# Fitting a minibinder to ribosomal protein uL11

How can a small helical protein cover greasy side chains without leaving the charges and backbone groups beside them unpartnered? That is the problem posed by large ribosomal subunit protein uL11 from Rickettsia africae, here faced by a 70-residue minibinder.

Target sequence: MSQKAIKGYINLIIPAAGATPAPPIGPALGQRKVNIAAFCKDFNDATQGMEKGIPLPTVITVYEDSSFSFKIKTPPASYFLKKYAKITKGSSATKKEAVVGKVTMDDCREIAKLKMPDLNTKNIEAATKIICGSAASMGLEVVGN

Starting binder: GLEELKERYYNELKEILKNPGIEDYDEEYLLEQVEQFMEQVKLQGGKIDEDLFEQYVMMSAELVIEKINQ

Co-folded model of the target and the binder:
Amino acid sequence: MSQKAIKGYINLIIPAAGATPAPPIGPALGQRKVNIAAFCKDFNDATQGMEKGIPLPTVITVYEDSSFSFKIKTPPASYFLKKYAKITKGSSATKKEAVVGKVTMDDCREIAKLKMPDLNTKNIEAATKIICGSAASMGLEVVGN
Amino acid sequence: GLEELKERYYNELKEILKNPGIEDYDEEYLLEQVEQFMEQVKLQGGKIDEDLFEQYVMMSAELVIEKINQ
Repeated sequence: MSQKAIKGYINLIIPAAGATPAPPIGPALGQRKVNIAAFCKDFNDATQGMEKGIPLPTVITVYEDSSFSFKIKTPPASYFLKKYAKITKGSSATKKEAVVGKVTMDDCREIAKLKMPDLNTKNIEAATKIICGSAASMGLEVVGN
Repeated sequence: GLEELKERYYNELKEILKNPGIEDYDEEYLLEQVEQFMEQVKLQGGKIDEDLFEQYVMMSAELVIEKINQ
């Protein structure tokens, strides 16, 4: 039998083990008539073994009957970049402000390897360049090239 | 304001996609990601933390890339 018809997608970044009915989850799911409490429970159960608070990009598929499924993607590149650069926040004004930290090209490659499943590419060089672009956007200098 | 934020999101998303030679992305789908981001910002009172902004930009970029690569 074919799969249920998809009504739409909801893209959210949710902290591990921290899903609640508060914004952004409640309003986003409520607009689509998705059971908010059920999602929060399922997400928290799926992420309870992770370090609490890790930001997780989550794609929620909403079906015509208002049921849902979700896929949790790897943490954002900025999360990894902050850990490798040992900073707690990036720059709000990107390319023209003082560099807030440094990462190496090897760091960017390691992050690219971790994120390859979400980048849907086998070209490590292309994936690495994507990570480098994200680093520049948050005010990090990429060294070792 | 919100229009400046939308423009900034669009430009940052385009910059990420430009660098690795990703030339075949679906512009309409990219614009849908921008609109979805703006809807989330509006649901949260029209403001977003800078770290969260960057996280959403990267999520949108990954989704656009996934669409062209299957």

All structures and effects on binding come from a predictive model, not from measurement. Each mutant is made from the current lead, initially the starting binder, and compared with it.

## The target's strands and neighbouring helices

What does Q44W+Y56F+L63Y do?

Result: The modelled interface deteriorates. Binder Tyr63 reaches beyond target Asn11 to Val59 and Lys73, while Trp44 meets target Pro24 as glutamine did. Phe56, lacking a hydroxyl, loses the hydrogen bond to the target's Ile13 backbone. No single change can be blamed.

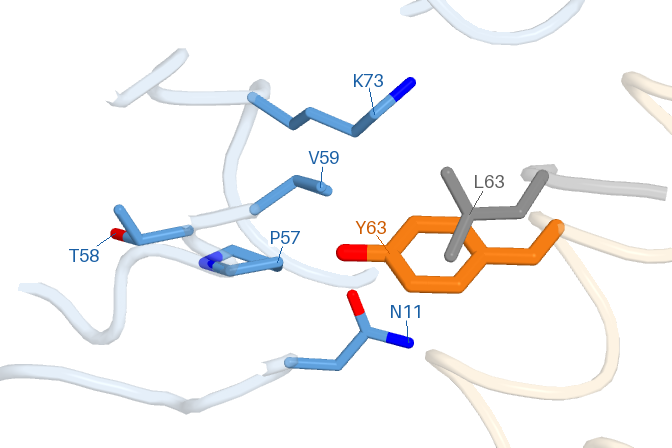
L63Y beside target Asn11, Val59 and Lys73, with the old side chain gray, the new one orange and target residues blue. Only one of the repeated predictions is pictured each time, with dashes for its possible hydrogen bonds; the text counts only contacts that most of the models share.

How does E62L+N69S fare?

Result: Predicted affinity is far lower, and the binder cannot be placed reliably. Its Glu62 had formed a salt bridge with target Lys115, and its Asn69 a hydrogen bond to the target's Asn120 backbone. Losing these plausibly outweighs any relief of repulsion from target Asp118.

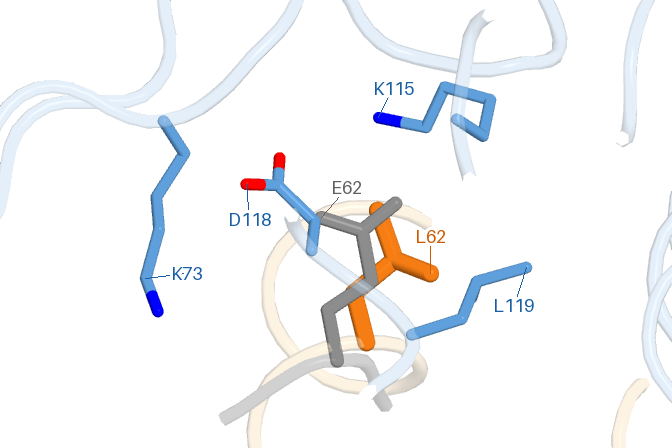
E62L near target Lys115, Asp118 and Leu119.

What follows from P20L+D51N+Y56I?

Result: The trio is predicted to weaken binding. Binder Leu20 touches target Ala126 and Ile130, just as proline did. Neutral Asn51 gives up the salt bridge to target Lys82, and Ile56 loses both target Leu12 and the backbone hydrogen bond.

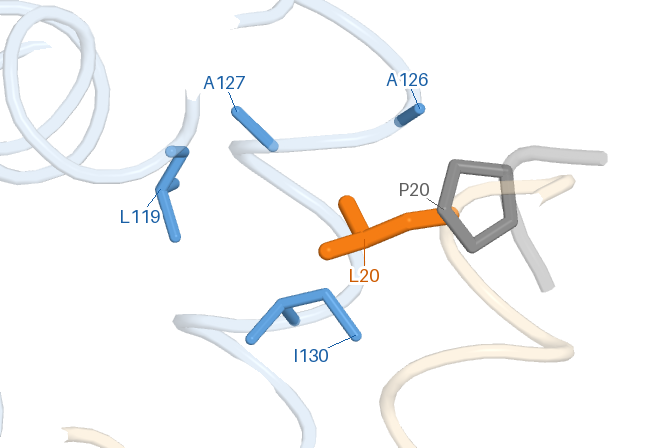
P20L near target Ala126 and Ile130, with the old binder laid onto the new pose.

What if two glutamines are replaced, in Q36W+Q55M?

Result: The modelled interface deteriorates sharply, leaving no trustworthy arrangement to inspect. Binder Gln36 had hydrogen-bonded to target Asn11, and Gln55 had rested against target Pro55 and Pro76. Tryptophan may be too bulky, though methionine could also be responsible.

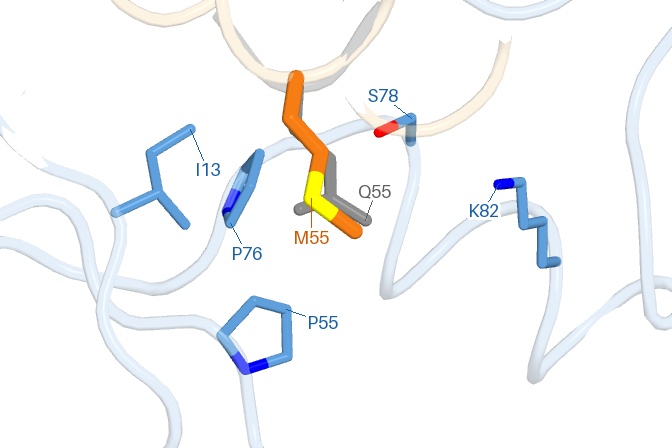
Q55M beside target Pro55 and Pro76.

Where does Y56I+Q70S stand?

Result: Predicted affinity is about the same. Binder Ile56 only grazes target Ile13, and position 70 stays peripheral. The binder's Gln36 gains a hydrogen bond to the target's Asn11 backbone, perhaps offsetting the one lost with tyrosine.

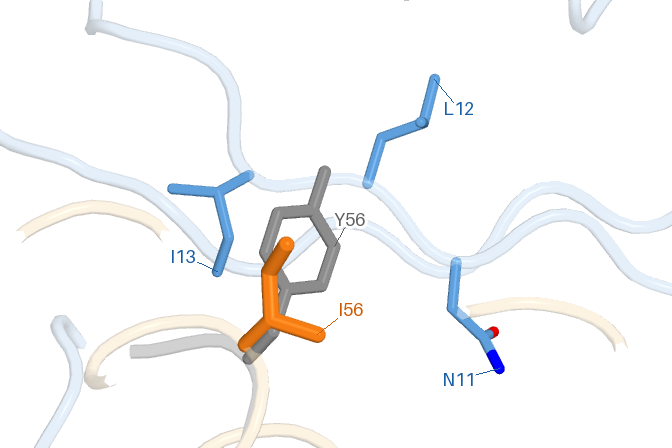
Y56I beside target Leu12 and Ile13.

And Q36E+Y56F?

Result: The modelled interface holds roughly level. Binder Phe56 still covers target Leu12 and Ile13, while Glu36 hydrogen-bonds to the target's Asn11 backbone. The tyrosine hydroxyl seems dispensable, at least in this company.

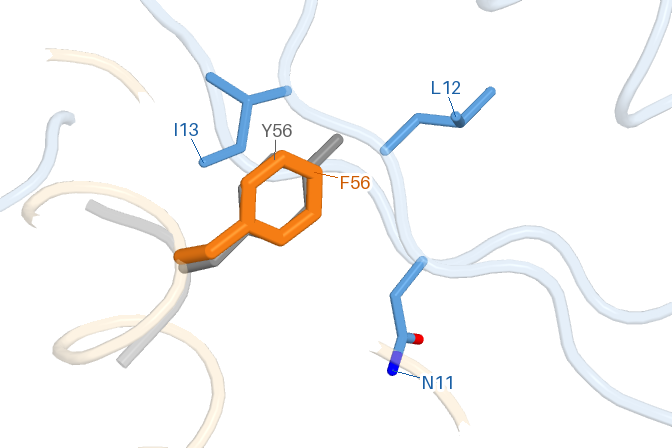
Y56F with target Asn11, Leu12 and Ile13.

Does E15Q+L63S make a difference?

Result: Little change in binding is predicted, and the starting binder remains the current lead. Its Gln15 merely brushes target Ser137, and Ser63 loses leucine's contact with target Asn11, suggesting that this contact contributes little.

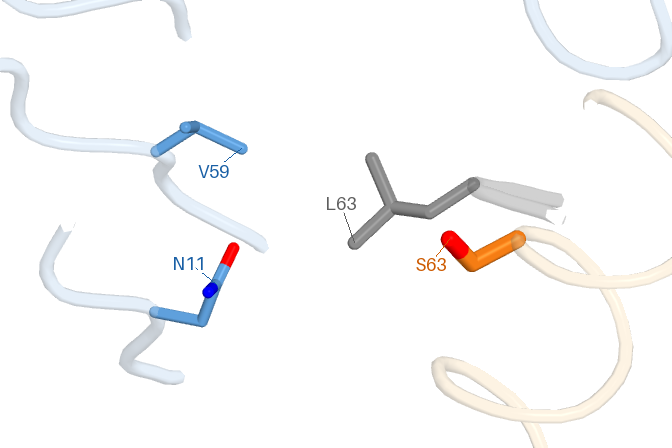
L63S near target Asn11 and Val59.

What happens with L43N+M59F?

Result: The modelled interface improves, and this mutant becomes the current lead. Binder Phe59 keeps methionine's contacts along the target's strands and adds target Val59 and Lys73. Binder Asn43 hydrogen-bonds to target Gln31, which leucine could only lean against. A broader ring, a matched polar partner, or both may explain the gain.

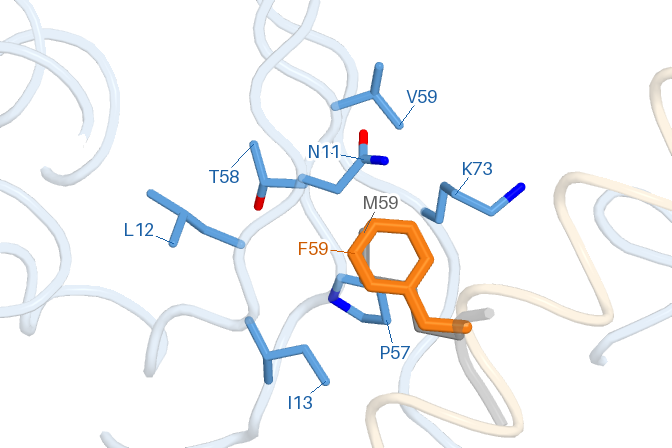
M59F among target Asn11, Ile13, Pro57, Val59 and Lys73.

## Around the target's prolines

How does Q40N+Q44N+Q55L compare?

Result: Predicted affinity is slightly higher, and all three changes are carried forward. Binder Asn40 adds a hydrogen bond to the target's Asn11 backbone, while Asn44 draws back from target Pro24. Binder Leu55 touches target Pro55 and Tyr79 as well as Pro76, rings that plausibly suit a nonpolar neighbour.

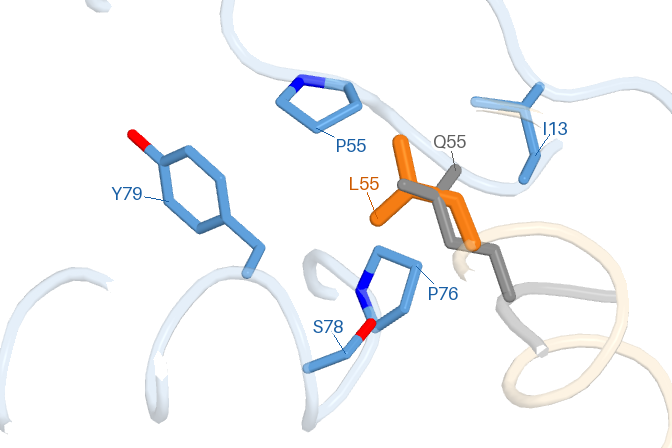
Q55L beside target Pro55, Pro76 and Tyr79.

What should we expect of N19L+N43D?

Result: The pair is predicted to weaken binding. Binder Leu19 touches target Gly133 but cannot make asparagine's hydrogen bonds to the backbone of target Lys129 and Ile130. Binder Asp43 retains the old contacts, including the bond to target Gln31. That points toward position 19, although the new charge may also carry a cost.

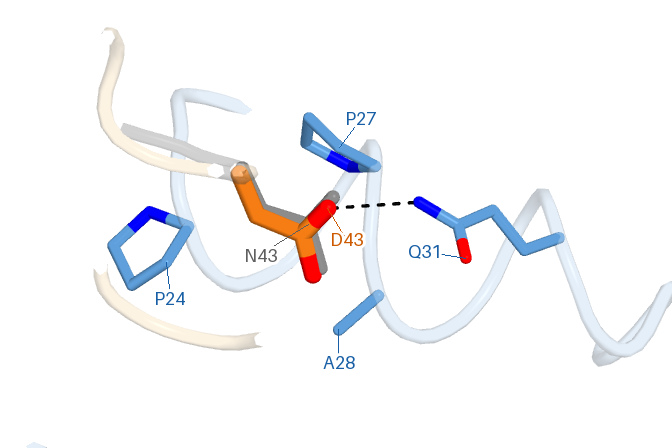
N43D beside target Pro24, Pro27 and Gln31.

## The target's helical surfaces

What comes of I16V+D49S?

Result: Predicted affinity hardly moves, so the current lead stays. Binder Ile16 only skimmed target Ser134 and Ser137, and the shorter valine makes no lasting contact. Position 49 has no steady partner in either form.

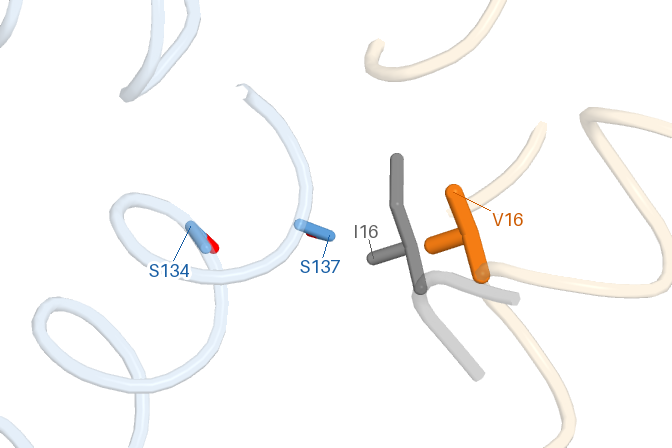
I16V near target Ser134 and Ser137.

How about N19L+N43H+Y56Q?

Result: The modelled interface deteriorates greatly. Binder His43 keeps the hydrogen bond to target Gln31 but leaves target Pro24 and Pro27. Binder positions 19 and 56 lose their bonds to the target's backbone, as does the unchanged Gln36. These losses may add up, and polar Gln56 may cover target Leu12 and Ile13 poorly.

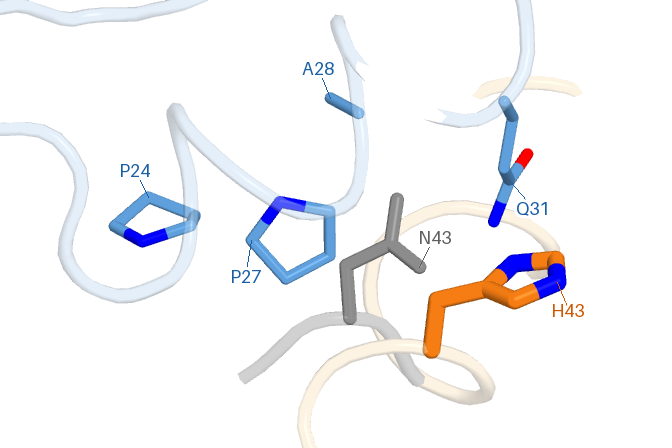
N43H near target Pro24, Pro27 and Gln31.

What is the effect of L63S+I65L?

Result: Predicted affinity is lower. Binder Ser63 all but loses target Lys73, and Leu65 keeps target Ile130 but not Leu119. Since L63S was tolerated earlier, altered branching at 65 is a reasonable suspect. However, Leu63 has a different partner in the current lead and may now matter more.

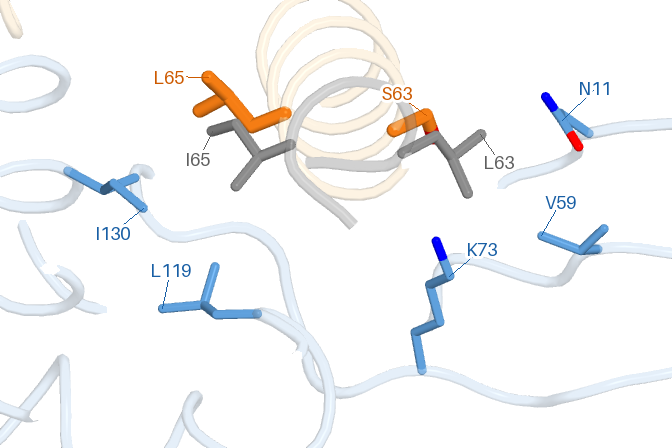
I65L and L63S with target Lys73, Leu119 and Ile130.

What does I16V+P20M bring?

Result: The pair is predicted to strengthen binding greatly and becomes the current lead. Binder Pro20 had no steady contact in the preceding lead, whereas Met20 lies across target Ile130, Gly133 and Ser134. Binder Val16 now meets target Ser137, and Glu12 engages the target's Ser92 and Ala93, although the salt bridge from binder Asp51 to target Lys82 is lost.

Glycine leaves room on a helix surface that flexible methionine could fill. The earlier mutant containing I16V changed little, so Met20 is the likelier contributor, but the two may cooperate.

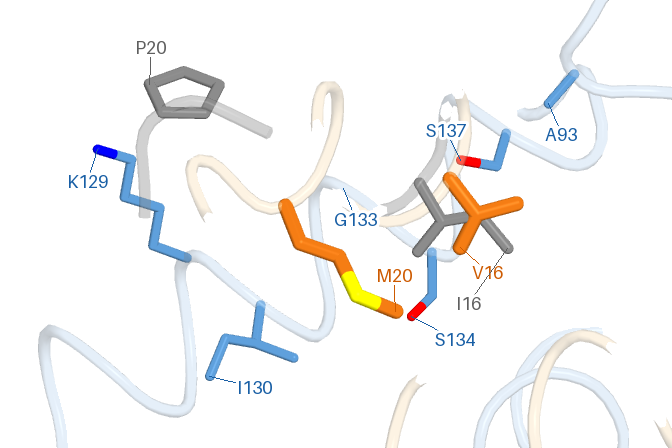
P20M and I16V near target Ile130, Gly133, Ser134 and Ser137, with the old binder laid onto the new pose.

## The whole interface

The best design of the series carries I16V+P20M+Q40N+L43N+Q44N+Q55L+M59F. Its interface is confidently modelled, and its predicted affinity is far higher than the starting binder's.

Final binder: GLEELKERYYNELKEVLKNMGIEDYDEEYLLEQVEQFMENVKNNGGKIDEDLFELYVMFSAELVIEKINQ

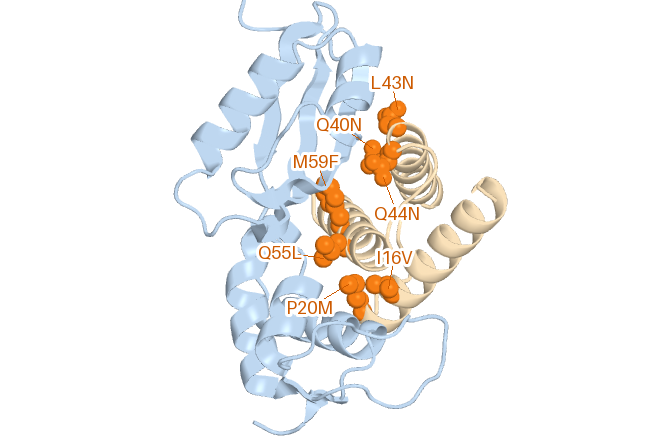
The final complex, with the target pale blue, the binder pale orange and side chains that differ from the start as orange spheres.

What, then, does this target want? The predictions favor nonpolar cover on its strands and prolines: an aromatic ring at binder position 59, leucine at 55, and tyrosine at 56, where phenylalanine or isoleucine can be tolerated. Around target Ile130, they favor methionine at binder position 20 and isoleucine at 65.

They also favor polar partners beside these patches. Binder Glu62 pairs with target Lys115, and asparagines at 19, 40, 43 and 69 hydrogen-bond to target Ser137, the Asn11 backbone, Gln31 and the Leu119 backbone, respectively.

Because changes came in groups, the cautions apply to combinations. The predictions argue against removing the binder's Glu62 and Asn69 together, pairing Trp36 with Met55, pairing Ser63 with Leu65, or combining Leu19 with Asp43 or with His43 and Gln56.